# Fitting a nanobody to a helical face of DOPA 4,5-dioxygenase

How does a small protein hold on to a surface that is partly oily and partly charged? Nonpolar side chains gain from being covered, while charged ones resist giving up their water unless a partner replaces it. That is the problem posed by a largely helical patch on our target, DOPA 4,5-dioxygenase from Novosphingobium.

Here is the target sequence: MSLFRDYHAHVYFDPHEAGEAERLCLSMRDALGVAMGRVHSRPVGPHPRGSCQMTIPADRLSEALPWMMVHRGNFTVFCHGNSGNDLADHTAHVMWLGDSERLNLDQFRPN

And here is the starting nanobody: DVQLQASGGGSVQAGGSLRLSCVASQNIALFLGTGWYRQVPGSQRERVALIVLELIHYAGSVEGRFTISRDNAKNSIYLQMNNLKPEDSAVYYCRAFSRRAYWGQGTQVTVSS

A model of the two together, with the target as the first chain:
Amino acid sequence: MSLFRDYHAHVYFDPHEAGEAERLCLSMRDALGVAMGRVHSRPVGPHPRGSCQMTIPADRLSEALPWMMVHRGNFTVFCHGNSGNDLADHTAHVMWLGDSERLNLDQFRPN
Amino acid sequence: DVQLQASGGGSVQAGGSLRLSCVASQNIALFLGTGWYRQVPGSQRERVALIVLELIHYAGSVEGRFTISRDNAKNSIYLQMNNLKPEDSAVYYCRAFSRRAYWGQGTQVTVSS
């Protein structure tokens, strides 16, 4: 039983880096078998830059985290757990590989 | 290129033991992860046992019965399988990964009741 259903890892990139970021995510998918989302060249949702989501099953973080530590290069990776509470998952249940960045959290707050 | 050579499969009765071996063509200490997976026909491969940066992980169905180990001097990864059950029957694959993943050929394990 796991407190988090799964984890997301969002690779952040500037527009000119989109190709390299996509190659990183593809290599992670191919090495670890974790699911890869769409490559977004512009900010979407809470994310401050272009991003690509990797979905990591709850029991696979121990493989994925070392992989990202070794291979992410200069890309910032925002990793968080998925508990069912979106605000907590983007504020408290977080890890940053690289410098943290300000998220747009408005969508997770009540009016 | 990295090659992995798996061996040690066979047929045993329930309660028996087998030891699988996997020899790598290069220094296994260079990989982030090394381990064993299994697959029955019609299913996806499932993780059985994995070593990542000295941390060891087992599938719940095999914990306490299987032991993964490695011998860096022999470039080998082992899976000791004790108290085997019919549901452990599968093709077992060794795997090593760093930036890329490499797979051995399978070795069949068949456990009869």

Every structure here is a prediction, and every outcome comes from comparing modelled interfaces, not from measurement. Numbering runs sequentially along each chain, with no antibody scheme. Each step makes substitutions in the nanobody and is judged against the current lead, initially the starting design, which the model cannot place reliably.

## CDR2 and CDR3 along the helices

We begin with H57E/S98D, which gives a better predicted binder and becomes the current lead. A pose now emerges: E57 in CDR2 hydrogen-bonds to target S62, while D98 in CDR3 makes a backbone hydrogen bond with target W67 and another hydrogen bond with H71. Carboxylates are good acceptors and plausibly help fix both loops, though we cannot divide the credit.

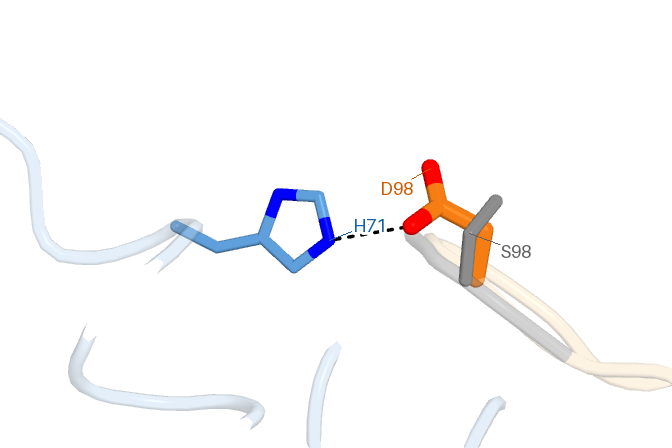
S98D beside target H71, with the old side chain gray, the new one orange and target residues blue. The close-ups each come from a single predicted structure, whose polar contacts are dashed; the text counts only contacts that most of the models share.

Next comes L32P/L50I, computed to be strongly unfavorable. The nanobody's L32, in CDR1, lies against target P66 and W67, and its L50, in CDR2, against E63. With the substitutions, no dependable pose remains. Proline constrains the backbone and isoleucine branches close to it, so either could spoil the fit.

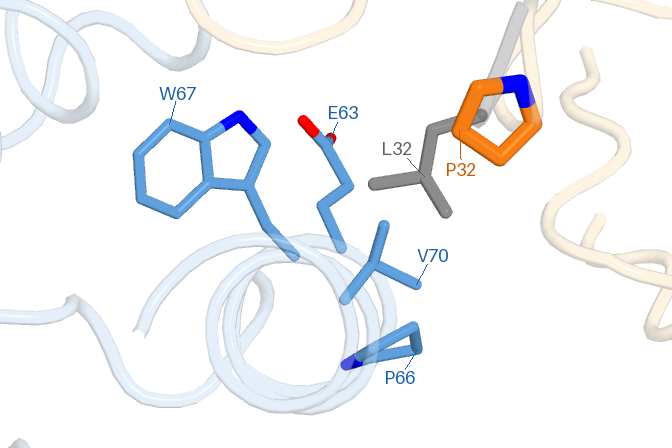
L32P laid onto the lead's pose, with target E63, P66, W67 and V70.

With E57L/F97M/R99Q, we expect a much weaker binder. Leucine cannot keep the hydrogen bond to target S62. In CDR3, methionine replaces the F97 ring that meets target L32, E63 and W67, and glutamine replaces an arginine that touches H71 and makes a backbone hydrogen bond with S27. The placement becomes uncertain, and any of the three could be responsible.

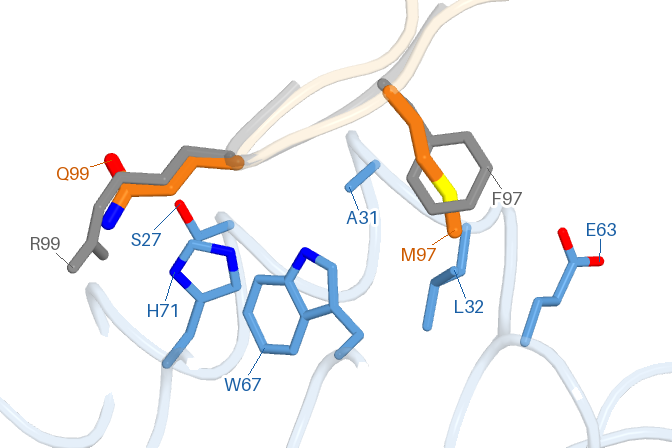
F97M/R99Q amid target S27, L32, E63, W67 and H71.

I28V/R99L is computed to be favorable, and we carry it forward as the current lead. Position 28, in CDR1, has no consistent target contact either way. L99 keeps the contact with target H71 but gives up the bond to S27, and the nanobody's L32 loses touch with P66. Lost contacts hardly explain a gain; perhaps leucine covers the histidine without the cost of partly burying a charge.

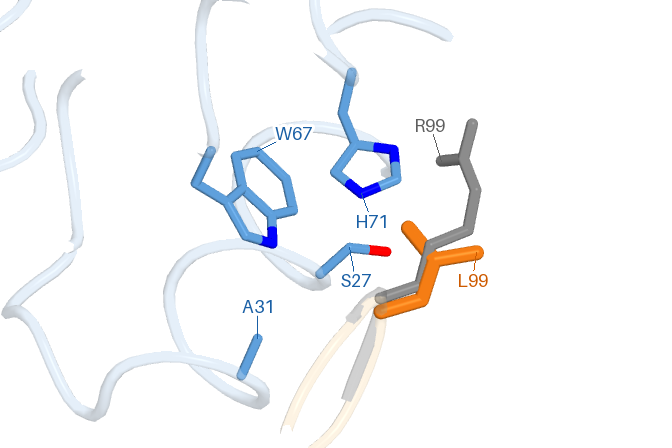
R99L near target S27, W67 and H71.

## Around target H71, W67 and A31

The step L53W/L99I/R100N yields a far poorer predicted binder. In CDR2, W53 adds target M69 to leucine's contact with P66. I99 reaches S27 and W67 as well as H71, and in CDR3, N100 grazes only A31 where arginine also grazed D30. Meanwhile, the nanobody's L32 trades V70 for P66, and F97 loses W67. The new contacts may come at the price of unseating the central ones.

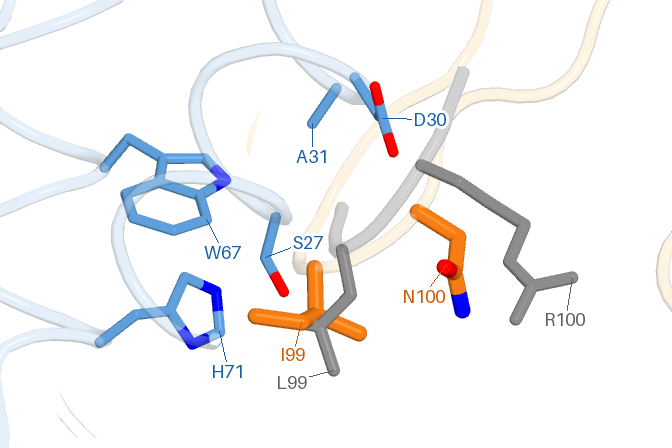
L99I/R100N with target S27, D30, A31, W67 and H71.

L50E/L99F/R100I is also expected to bind far more weakly, and the model no longer settles on a pose. Glutamate replaces a leucine lying against target E63, which suggests charge repulsion. The larger ring by H71 and the loss of positive charge near D30 may contribute too.

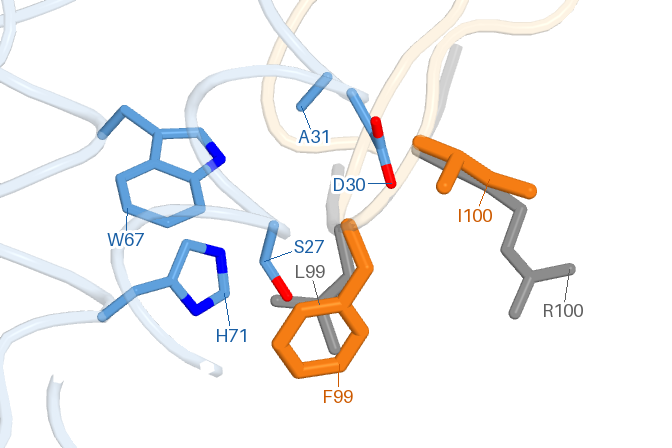
L99F/R100I laid onto the lead's pose, near target D30, A31, W67 and H71.

For F97Y/L99G, the computed effect is heavily unfavorable, with no reliable docking. Tyrosine brings a hydroxyl to the largely nonpolar spot between target L32 and W67, while glycine removes the side chain covering H71 and loosens the loop.

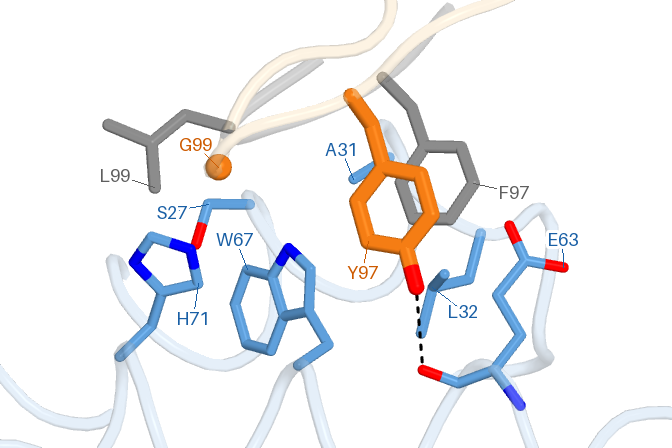
F97Y/L99G with target L32, E63, W67 and H71.

E57Y/F97I/D98E makes a much poorer predicted binder, again without a trustworthy pose. It changes the hydrogen-bond partner of target S62, removes the ring beside W67 and lengthens the acid that meets H71. Glutamate keeps the charge, but its extra carbon could misplace the acceptor.

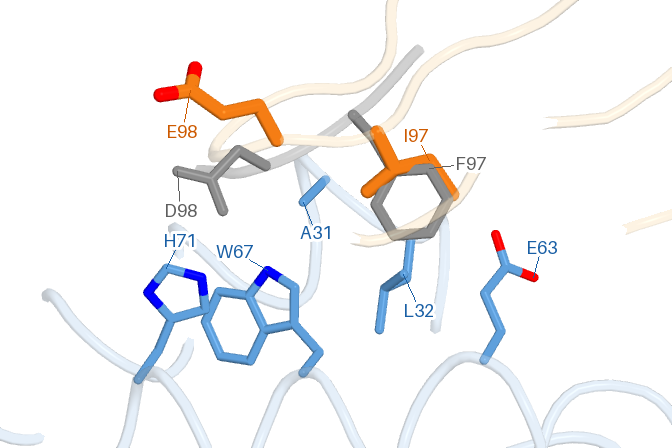
F97I/D98E among target L32, E63, W67 and H71.

Now take L55V/L99Y/R100K, expected to be a weaker binder. Position 55, in CDR2, makes no steady contact before or after. Y99 spreads from target H71 onto S27 and W67, and K100 brushes only A31. As with isoleucine at 99, wider contact does not bring a better prediction.

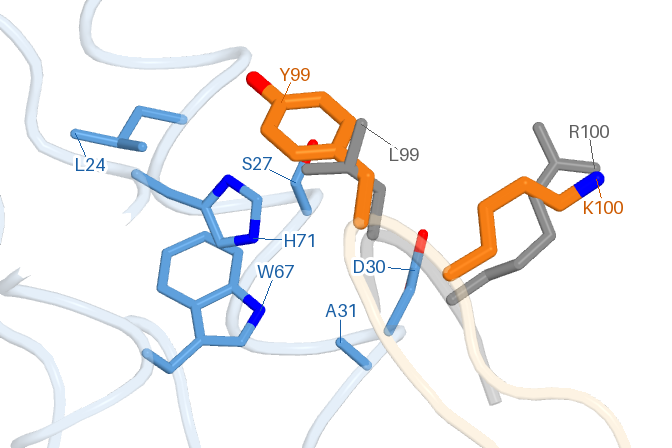
L99Y/R100K beside target S27, D30, A31, W67 and H71.

R95N/L99F/R100Y is computed to be very unfavorable, leaving the placement unresolved. R95, in CDR3, forms a salt bridge with target E63 and a hydrogen bond to the A31 backbone, despite the like charge of R60 nearby. Short, neutral asparagine cannot supply that bridge, although the two new rings by H71 and D30 may share the blame.

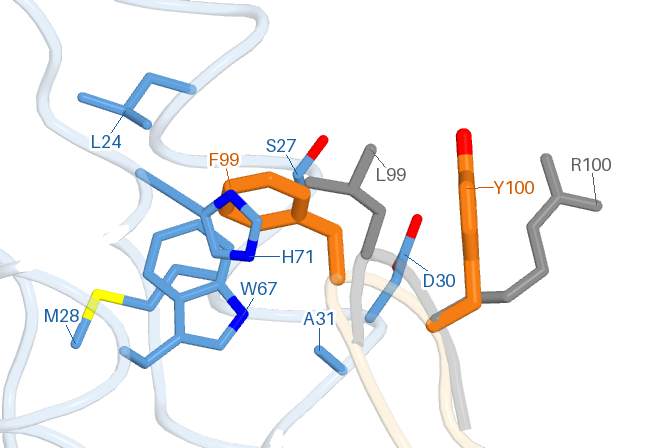
L99F/R100Y laid onto the lead's pose, with target D30, A31, W67 and H71.

## The rim near target D30

A29E/E54D/R100K produces a better predicted binder and takes over as the current lead. Positions 29 in CDR1 and 54 in CDR2 have no lasting target contact, and K100 skims target D30 and A31 just as arginine did. The contacts do not explain this gain. R100K has now appeared on both sides of the comparison, so its own effect is unclear.

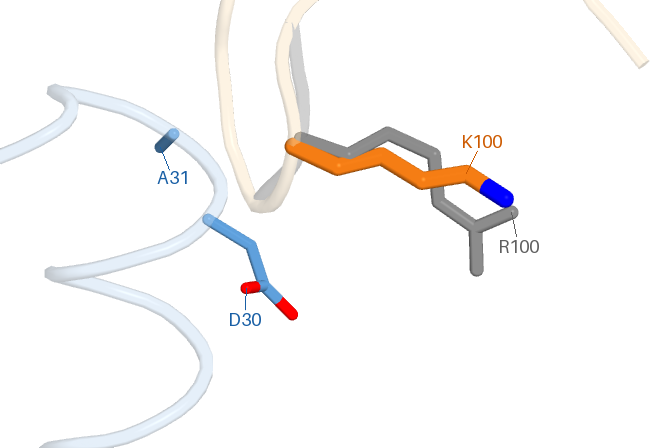
R100K next to target D30 and A31.

From here, K100V/A101E is expected to weaken binding. V100 still brushes target D30 and A31, and E101, in CDR3, rests on A31 as alanine did. With the contacts unchanged, charge is a plausible cause: we remove a positive group and add a negative one near an aspartate.

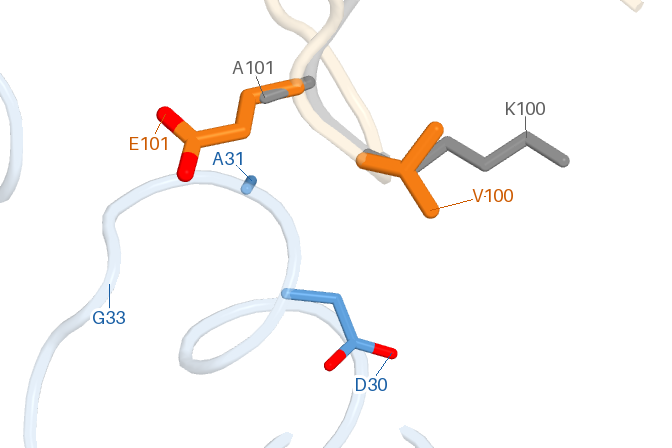
K100V/A101E with target D30, A31 and G33.

## The face from target A31 to V70

L32F/L50K/D98S is a far poorer predicted binder, and its position on the target is undefined. Phenylalanine enlarges the leucine that meets target W67 and V70, and serine removes the carboxylate by H71. Lysine at 50 might in principle pair with E63, but we see no sign of a rescue.

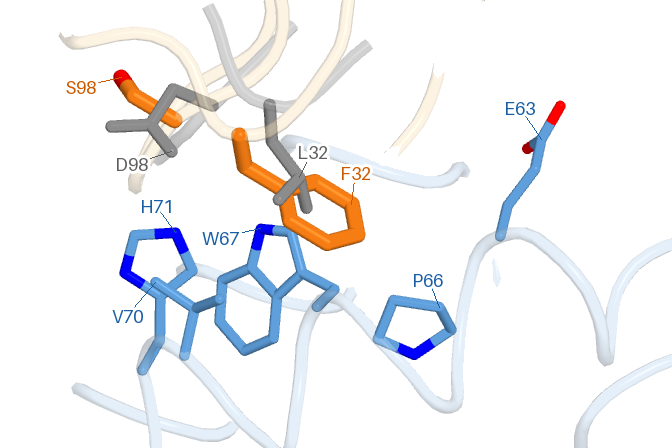
L32F/D98S with target P66, W67, V70 and H71.

The pair D98T/A101S is computed to be sharply unfavorable, and the pose dissolves. Threonine replaces the acid bonded to target W67 and H71, while serine puts a hydroxyl against the nonpolar A31. Every departure from D98 has fared badly, suggesting that both its length and charge matter, though none is tested alone.

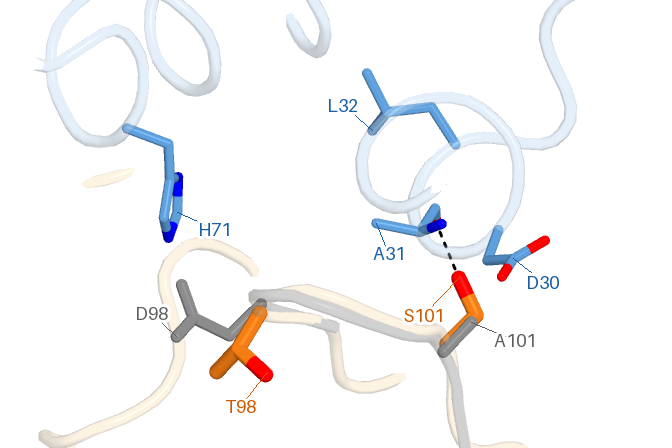
D98T/A101S near target D30, A31, L32 and H71.

We expect much weaker binding from L32R/L50M/F97Q, which the model cannot dock with confidence. Methionine stays nonpolar beside target E63, but arginine and glutamine replace two hydrophobic neighbors of W67. Burying those polar groups is probably costly.

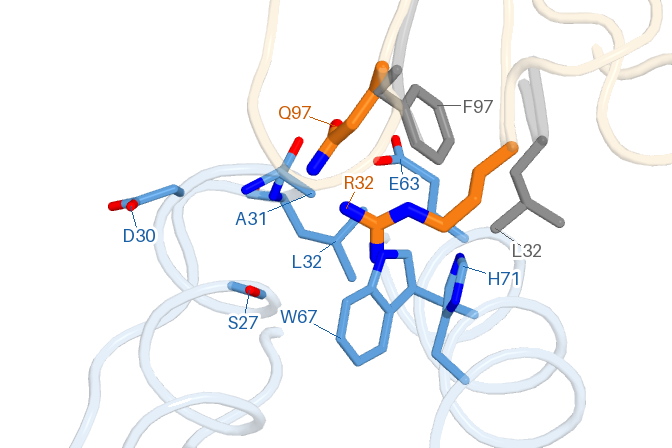
L32R/F97Q laid onto the lead's pose, with target L32, E63, W67 and H71.

L32R/F97L likewise gives a far poorer predicted binder with no settled pose. Position 97 stays hydrophobic this time, but loses its flat ring against target L32 and W67, and arginine again brings charge toward W67 and V70.

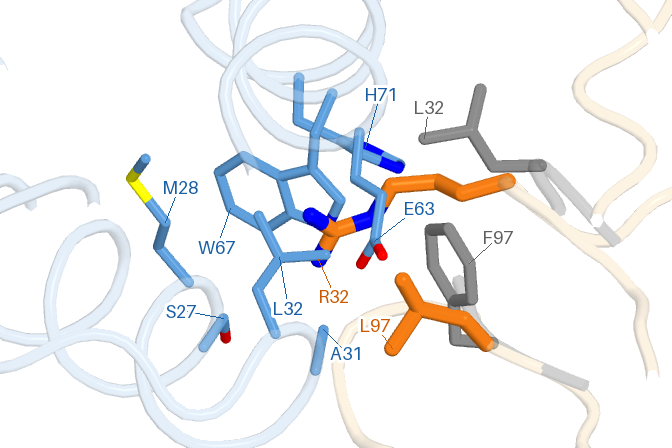
L32R/F97L laid onto the lead's pose, among target L32, E63, W67 and H71.

With L32R/L50W, the computed result is strongly unfavorable and the docking unreliable. F97 is retained, so keeping that ring is not enough. Arginine may be unwelcome by target W67 and V70, or tryptophan too bulky beside E63.

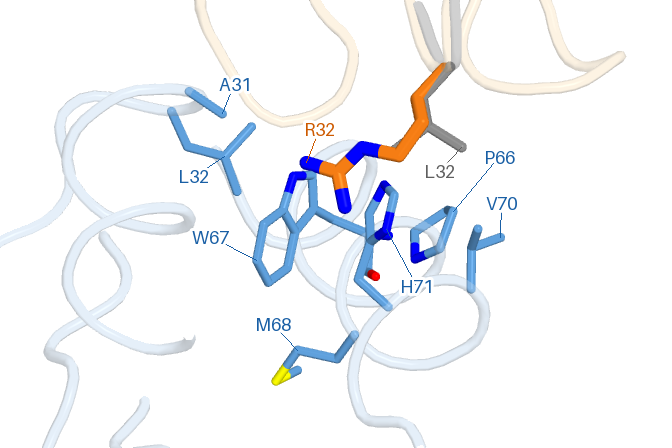
L32R laid onto the lead's pose, near target P66, W67, V70 and H71.

L50R/L53E is expected to be a much weaker binder, and no clear pose survives. Two CDR2 leucines, lying against target E63 and P66, both become charged. Arginine could complement E63, but glutamate finds no partner in a proline ring, and the nonpolar cover is probably missed.

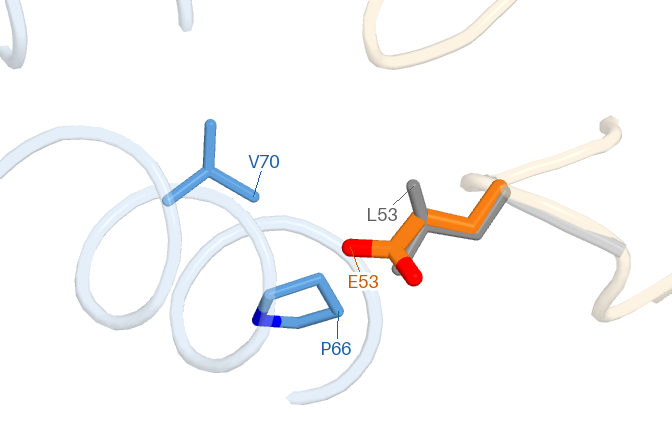
L53E laid onto the lead's pose, beside target P66 and V70.

## What this surface asks of a binder

The best design overall combines H57E/S98D, I28V/R99L and A29E/E54D/R100K. It is a far better predicted binder than the start, with moderate confidence in its modelled interface.

Its sequence is: DVQLQASGGGSVQAGGSLRLSCVASQNVELFLGTGWYRQVPGSQRERVALIVLDLIEYAGSVEGRFTISRDNAKNSIYLQMNNLKPEDSAVYYCRAFDLKAYWGQGTQVTVSS

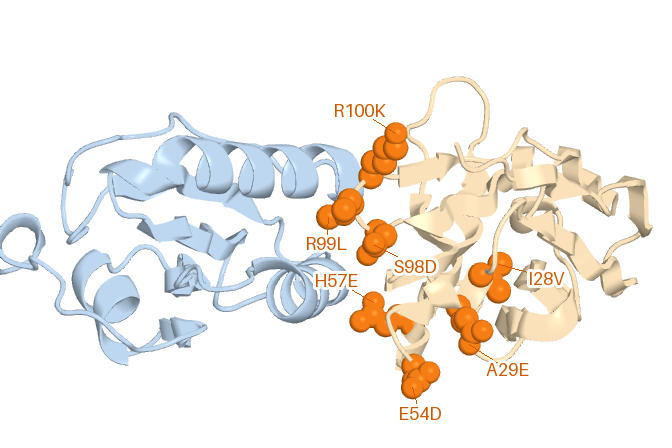
The final complex, with the target pale blue, the nanobody pale orange and side chains that differ from the start as orange spheres.

The predictions favor a nonpolar center of modest-sized side chains. On the nanobody, that means leucine at 32 against target W67 and V70, phenylalanine at 97 against L32, E63 and W67, and leucine at 99 on H71. L50, V52 and L53 cover the target's E63 and P66, and a small A101 sits on A31.

Around that center, they favor well-placed polar partners: glutamate at 57 for target S62 and aspartate at 98 for W67 and H71. R95 and the framework's R47 both form salt bridges with target E63 and hydrogen-bond to the backbone, at A31 and D59 respectively, though both lie near R60. A basic residue at 100 seems to suit the rim by D30.

Since substitutions always come in groups, these preferences remain inferences. The predictions argue against putting charge or extra bulk on the central leucines, replacing F97 or D98, or making the rim near target D30 more acidic.